# Editing a helical minibinder against a DUF86 protein

The target was a DUF86 domain-containing protein from Anaerolineae.

Target sequence: MNERDKTRLADMLDAARTAVAFTVGRTRESLDSDLMFTFAAVRAIEIVGEAAAQVSQPAREQLNHIPWHNIIGMRNRIVHEYMNVDNDIVWEVLTRNLPFLIRQLEKFNSETDDIEPS

Starting binder sequence: SLEEEFKRARDEARRLADEYAALGAEEYQDIIDALEMAFWTAINYYVALSNGEEIDEAEARRTLREILDLFERV

Predicted complex (target, then binder):
């Protein structure tokens, strides 16, 4: 895996963590009432998908437990459907899909760190 | 309909993932991860079908079968 791929993976992790952090102290209904929250959440989700789309095919094959198709498809649907976004779906992305993605990305980072000679 | 099948698969994956997570044991993490992936996949198909997007139905039905088979194993 090259350094550009590692940078894109770090970007995905950072954006996913940011999106999830926005949910602290909020509820599903916050998406209907707080437009600033909704815009920030959607933008963070877009960043995750943009970074995922830049990861090379060899790296995606190495990390085949990460659902690349789902991540990229998610971004396209959210961007395309912005004015008619189903906030139930956005909430599920923020509270289920992204926490799962974070765990998968953290597993990879942990395994890489564990390879260091000590 | 295929849309309704994926909606039900989404709901079942969520339910099962929550059940295993509530048990709190690390040994269930691989099962939970498989269910969370099934959940995400079901959402994507459900949304695509709800929006009237054209999809590869053969691939979608194979994917749905794989998800349902997962539910039977857990």
């Amino acid at each position: 895996m090259n350094e550009r791929d590692k940078t894109r993976l770090a970007d995905m992790l950072d954006a996913a963590r940011t999106a999830v952090a926005f949910t602290v102290g909020r509820t599903r209904e916050s998406l209907d009432s707080d437009l600033m929250f909704t815009f920030a959440a959607v933008r963070a989700i877009e960043i995750v998908g943009e970074a995922a789309a830049q990861v090379s095919q060899p790296a995606r094959e190495q990390l085949n437990h990460i659902p690349w198709h789902n991540i990229i498809g998610m971004r396209n649907r959210i961007v395309h459907e912005y004015m008619n976004v189903d906030n139930d779906i956005v909430w599920e992305v923020l509270t289920r899909n992204l926490p799962f993605l974070i765990r998968q990305l953290e597993k990879f980072n942990s395994e890489t760190d564990d390879i260091e000679p000590s | 309909s295929l849309e309704e099948e994926f909606k039900r698969a989404r709901d079942e994956a969520r339910r099962l993932a929550d059940e295993y997570a509530a048990l709190g044991a690390e040994e269930y993490q691989d099962i939970i991860d498989a269910l969370e992936m099934a959940f995400w996949t079901a959402i994507n198909y459900y949304v695509a079908l709800s929006n009237g997007e054209e999809i590869d139905e053969a691939e979608a039905r194979r994917t749905l079968r794989e998800i349902l088979d997962l539910f039977e194993r857990v």

All structures and binding outcomes here were computed, and none was measured in an experiment.

## 1. Met37Tyr/Ile43Leu

Met37Tyr/Ile43Leu, in the binder's second helix, was predicted to improve binding greatly. Tyr37 kept methionine's packing against target Pro67 and Phe100 but not His65. Leu43 gave up isoleucine's contact with target Ile89 and only grazed Glu92 and Asn97, while binder Trp40 lost target Leu101. These contacts did not explain the gain. The variant became the parent, the design on which further edits were made.

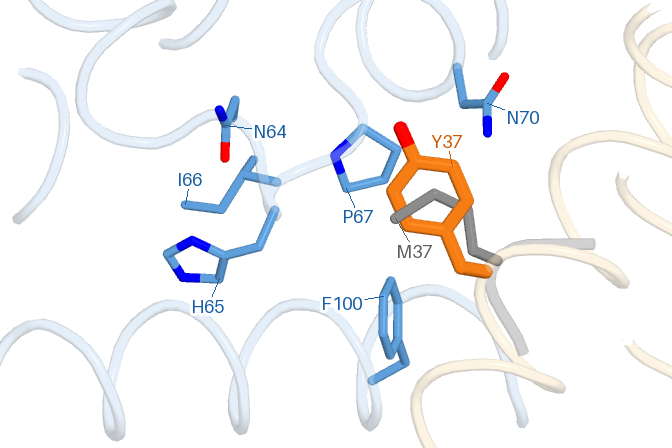
Met37Tyr, with the old side chain gray, the new one orange and target residues, including His65, Pro67 and Phe100, blue. The close-ups each come from a single predicted structure, whose polar contacts are dashed; the description keeps to bonds found in a majority of the models.

## 2. Glu36Trp/Trp40Asn

The predicted effect of Glu36Trp/Trp40Asn was strongly negative. In the parent's second helix, Glu36 formed a salt bridge with target Arg96, while Trp40 lay against target Pro67, Asn70, Ile71 and Phe100 and hydrogen-bonded to Asn97. The variant could not be placed reliably on the target, and either edit could have been responsible.

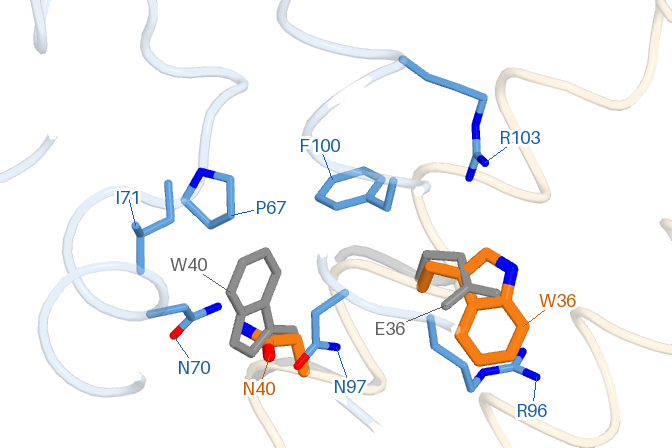
Glu36Trp/Trp40Asn overlaid on the parent's pose, near target Pro67, Arg96 and Phe100.

## 3. Trp40Tyr

Trp40Tyr was predicted to impair binding severely. Tyrosine still touched target Pro67, Asn70, Ile71 and Asn97, but lost Phe100 and the Asn97 hydrogen bond. New contacts from binder Leu43 and Asn44 to target Met74 did not compensate. A single ring probably could not span the surface covered by tryptophan's fused rings.

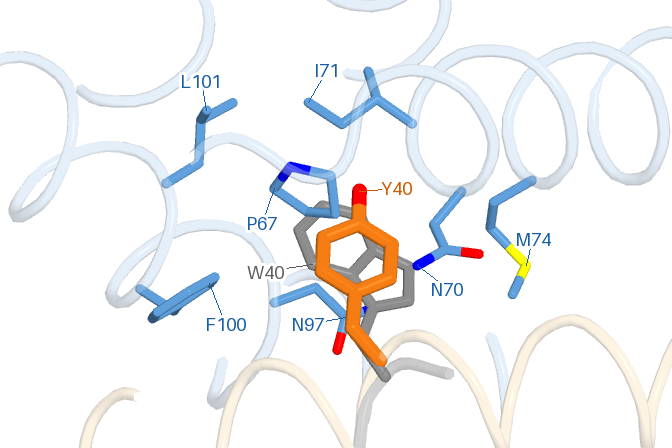
Trp40Tyr among target Pro67, Ile71, Asn97 and Phe100.

## 4. Trp40Met

For Trp40Met, the prediction was also strongly negative. Methionine reached target Pro67, Asn97 and Phe100, but lost Asn70, Ile71 and the hydrogen bond, and binder Val47 parted from target Ile89. Hydrophobic character alone seemed insufficient without tryptophan's broad, flat shape.

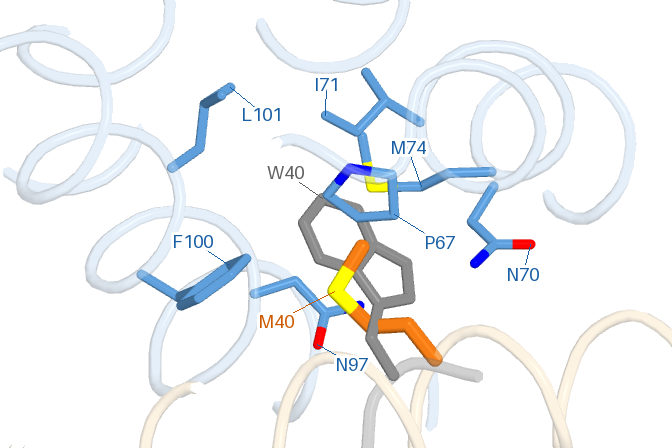
Trp40Met beside target Pro67, Asn70, Ile71 and Phe100.

## 5. Glu36Arg/Glu53Asp

Glu36Arg/Glu53Asp had a large negative effect on predicted binding. The parent's Glu36 paired with target Arg96, and its loop residue Glu53 with target Arg77. No dependable binding arrangement emerged for the variant. Placing arginine near target Arg96 and Arg103 plausibly caused repulsion, although the edits were not tested separately.

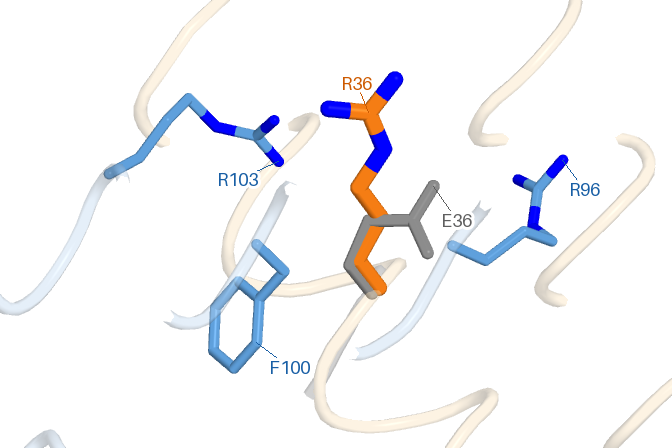
Glu36Arg superimposed on the parent's pose, with target Arg96, Phe100 and Arg103.

## 6. Tyr37Ser

Tyr37Ser was predicted to impair binding. Serine stayed against target Phe100 but no longer reached Pro67. Binder Trp40 regained target Leu101, yet this apparently did not offset the packing lost by shortening the side chain.

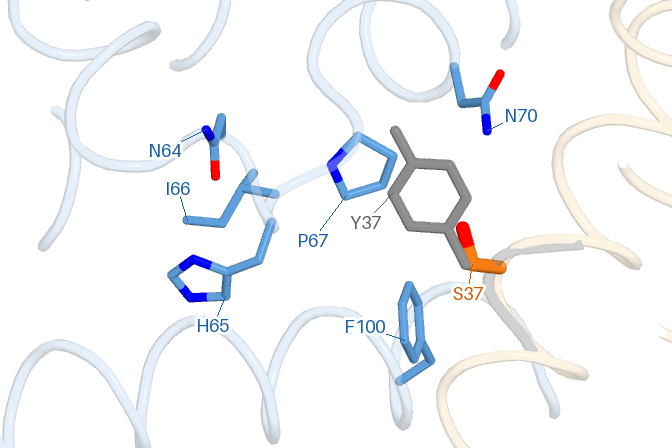
Tyr37Ser near target Pro67 and Phe100.

## 7. Leu43His

With Leu43His, the modelled effect was strongly negative. Leucine had only brushed target Glu92 and Asn97, and histidine only brushed target Ile89, so the contacts explained little. One possibility was that the polar ring was partly buried without a hydrogen-bonding partner.

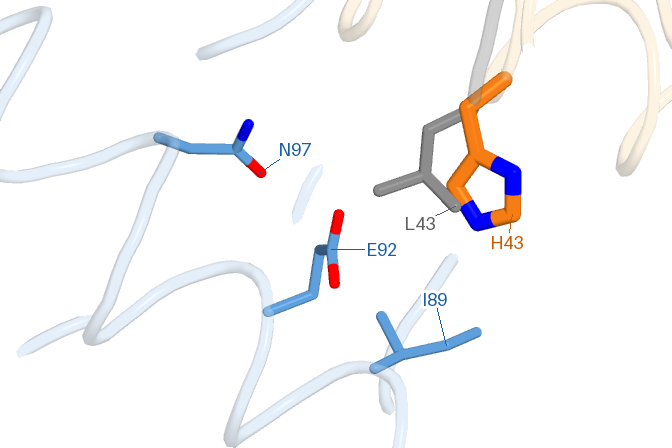
Leu43His with target Ile89, Glu92 and Asn97.

## 8. Phe39Gln

Phe39Gln, in the second helix, was predicted to improve binding. Phenylalanine had rested against target Glu92 and Arg96. Glutamine kept the Arg96 contact and hydrogen-bonded to target Glu92 and Asn97, suggesting that an amide suited this polar patch better than a nonpolar ring.

Elsewhere, binder Arg10 gained a salt bridge to target Glu92, and binder Glu36 packed against target Arg96. Binder Trp40 picked up target Leu101 but lost its hydrogen bond to Asn97. This variant became the parent.

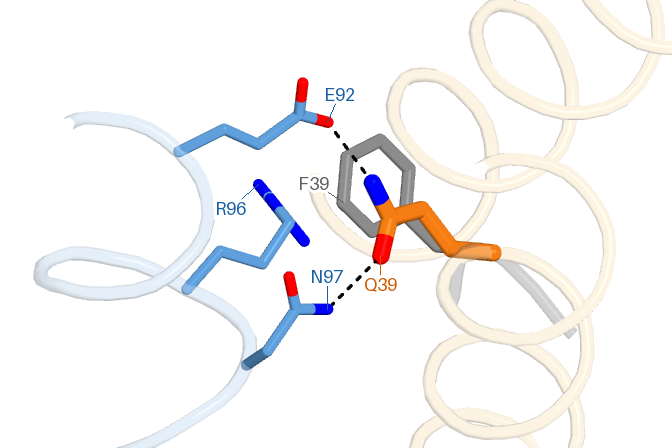
Phe39Gln alongside target Glu92, Arg96 and Asn97.

## 9. Arg10Tyr/Tyr37Ser

A large impairment of binding was predicted for Arg10Tyr/Tyr37Ser. In the binder's first helix, Tyr10 replaced the salt bridge to target Glu92 with packing and a hydrogen bond. Binder Ser37 hydrogen-bonded to the backbone of target His65 but again missed Pro67, and binder Glu36 and Gln39 stopped packing against target Arg96. Serine had already been unfavorable alone, so the share due to Tyr10 was uncertain.

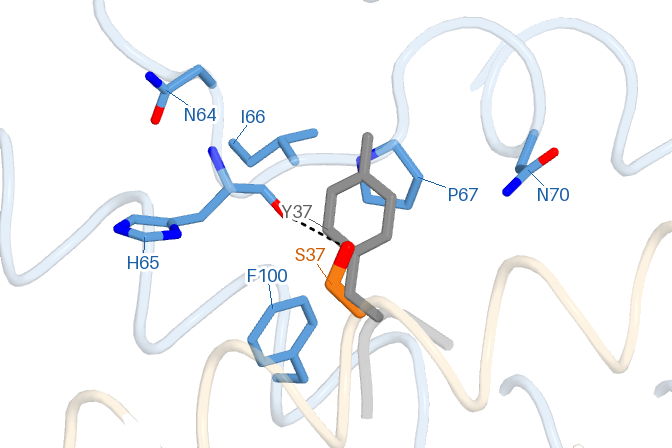
Tyr37Ser beside target His65, Pro67 and Phe100.

## 10. Asp33Leu/Asn44Gly

The computed effect of Asp33Leu/Asn44Gly, both in the second helix, was negative. Leu33 kept target Phe100 and added His65, but forfeited the salt bridge to target Lys107. Gly44 lost the hydrogen bond to the backbone of target Asn70. Either loss could have mattered, as could glycine's tendency to destabilize helices.

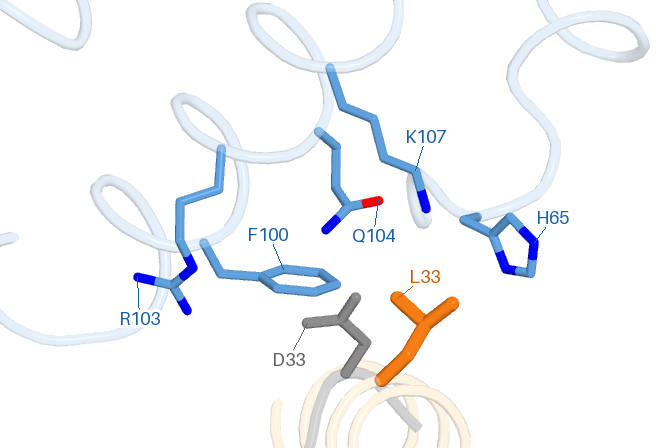
Asp33Leu near target His65, Phe100 and Lys107.

## 11. Glu36Tyr/Glu53Arg

Glu36Tyr/Glu53Arg was expected to impair binding greatly. Binder Tyr36 lay against target Phe100 and Arg103 but lost Arg96. Binder Arg53 lost the pairing with target Arg77 and found no lasting partner. Removing both acids probably spoiled the charge match with this arginine-rich surface.

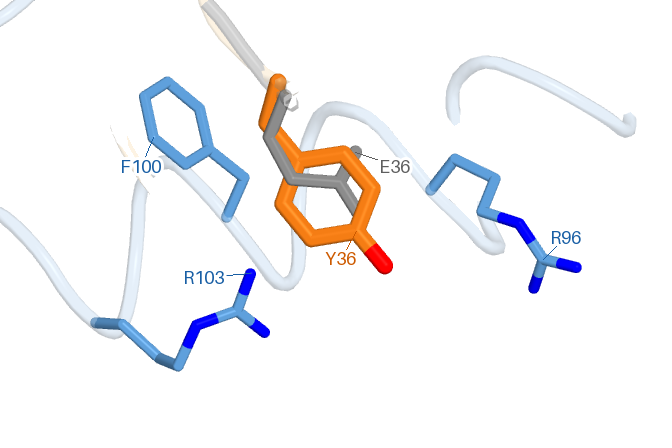
Glu36Tyr with target Arg96, Phe100 and Arg103.

## 12. Tyr37Gln

Tyr37Gln left predicted binding essentially unchanged, and the parent was retained. Glutamine lost target Phe100 but held on to Pro67, the reverse of serine. This suggested that reaching Pro67 mattered more here than having an aromatic ring.

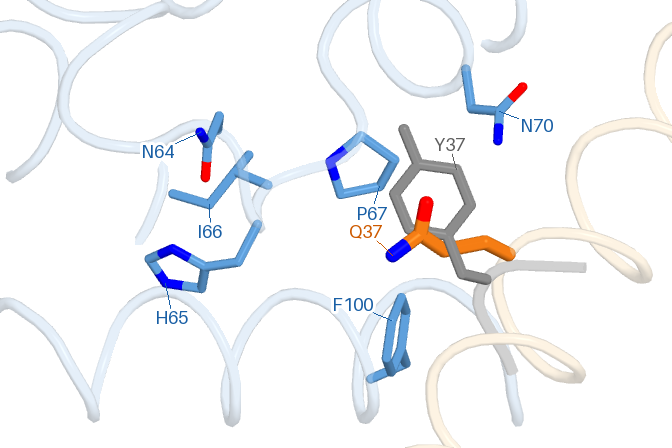
Tyr37Gln next to target Pro67 and Phe100.

## 13. Glu36Asp

The predicted effect of Glu36Asp was neutral, so the parent kept glutamate. Aspartate remained against target Phe100, while the salt bridge moved from target Arg96 to Arg103. An acid at this position could apparently use either arginine.

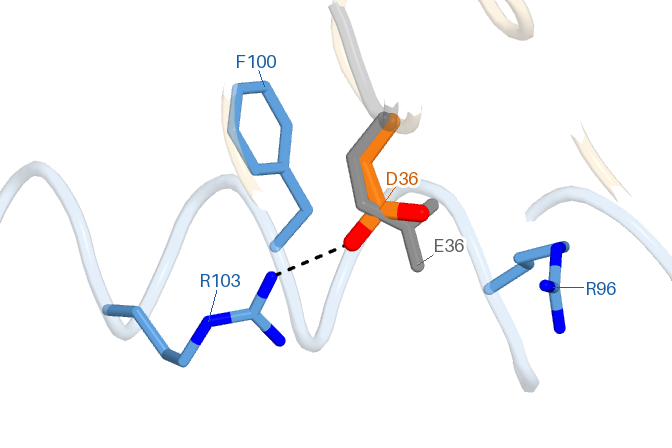
Glu36Asp alongside target Arg96, Phe100 and Arg103.

## 14. Tyr37Met

Restoring the starting residue with Tyr37Met made little difference to modelled binding, and the edit was not carried forward. Methionine, like tyrosine, contacted target Pro67 and Phe100. This pointed to Ile43Leu as the likelier source of the first variant's gain, although Gln39 had since changed the background.

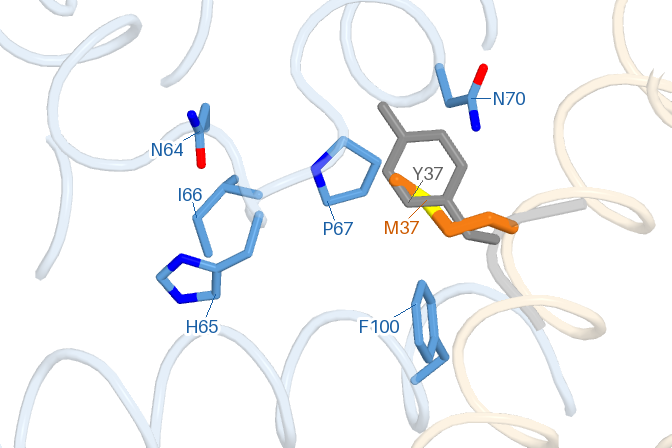
Tyr37Met near target His65, Pro67 and Phe100.

## 15. Glu53Ser

Glu53Ser was predicted neither to improve nor to impair binding appreciably, and the parent stood. The salt bridge to target Arg77 disappeared with nothing in its place. Such a pair may contribute little when it sits on a loop where water competes for both charges.

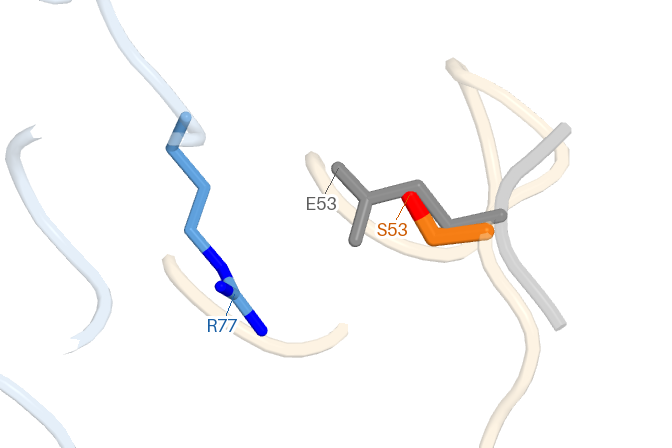
Glu53Ser with target Arg77.

## 16. Asp18Tyr/Trp40Gln

For Asp18Tyr/Trp40Gln, the predicted effect was strongly negative. The edits removed a first-helix acid that paired with target Arg96, along with the rings that covered target Pro67, Ile71, Phe100 and Leu101. The variant's placement on the target was uncertain. Earlier results made the loss of tryptophan a likely cause, leaving the effect of Asp18Tyr unresolved.

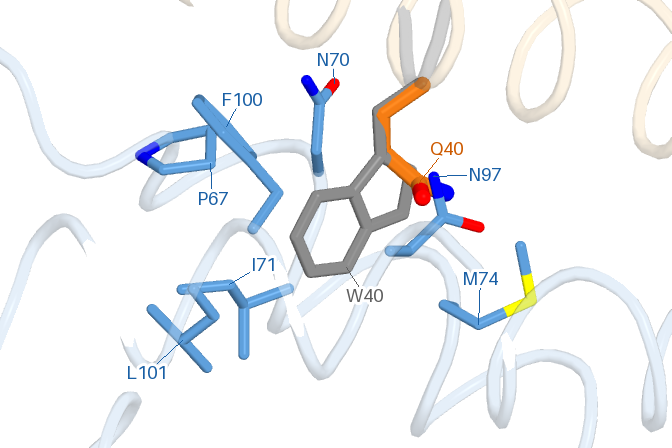
Trp40Gln overlaid on the parent's pose, among target Pro67, Ile71, Phe100 and Leu101.

## 17. Glu36Ile

Glu36Ile was predicted to impair binding. Isoleucine kept target Phe100 but lost both the packing and the salt bridge with Arg96. Binder Gln29 gained contact with target Arg103, while binder Asp33, Gln39 and Trp40 lost target Lys107, Arg96 and Leu101, respectively. Set beside the tolerated aspartate, this single edit suggested that the negative charge mattered.

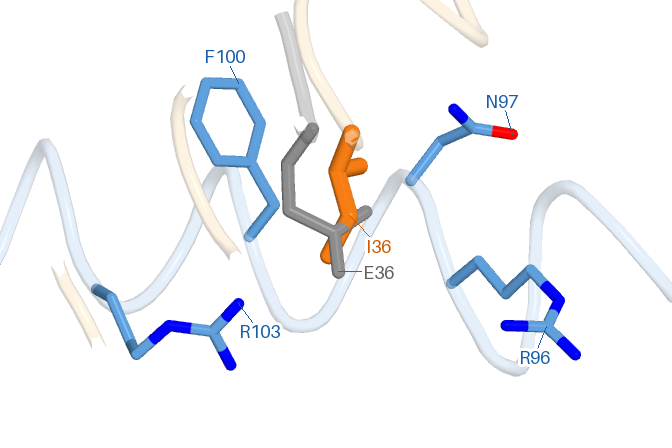
Glu36Ile beside target Arg96, Phe100 and Arg103.

## 18. Asp18Glu

Predicted binding stayed about level with Asp18Glu, which was not adopted. Glutamate preserved the salt bridge to target Arg96 and also packed against it. Either acid seemed adequate, and the added contact brought no evident benefit.

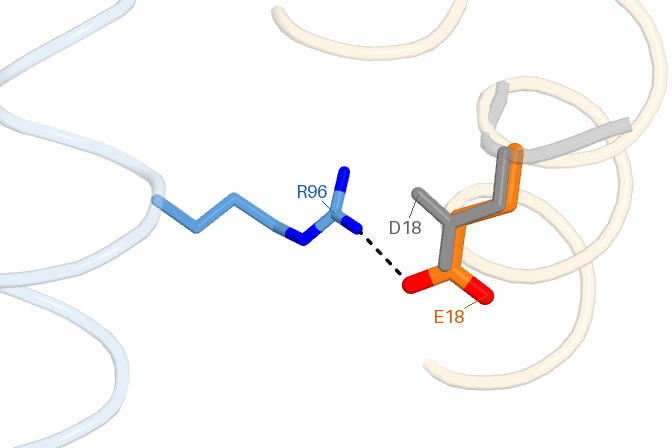
Asp18Glu next to target Arg96.

## The resulting design

The best design was variant 8, carrying Met37Tyr/Phe39Gln/Ile43Leu. Together these edits were predicted to improve binding greatly over the start, and the interface was modelled with confidence.

Final binder sequence: SLEEEFKRARDEARRLADEYAALGAEEYQDIIDALEYAQWTALNYYVALSNGEEIDEAEARRTLREILDLFERV

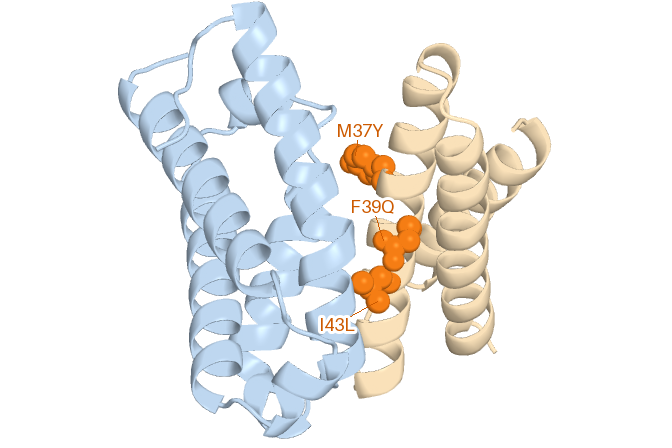
The final complex, with the target pale blue, the binder pale orange and the side chains of Met37Tyr/Phe39Gln/Ile43Leu as orange spheres.

## What the target wanted from a binder

The predictions favored an interface centered on the binder's second helix, with Trp40 spanning target Pro67, Asn70, Ile71, Asn97, Phe100 and Leu101. Binder position 37 appeared to need a side chain long enough to reach target Pro67, with tyrosine, methionine and glutamine all serving. Glutamine was preferred at binder position 39, facing target Glu92 and Asn97, and leucine at 43, despite its sparse contacts.

Around this center, the predictions favored an acid of either length at binder position 36, near target Arg96 and Arg103. Either acid also served at position 18, whereas the salt bridge from binder Glu53 was dispensable. Binder Arg10, Asp33 and Asn44 seemed worth keeping, though each was changed only alongside another edit.

The changes to avoid, according to the predictions, were replacing binder Trp40, removing the acid at 36, shortening 37 to serine and placing histidine at 43.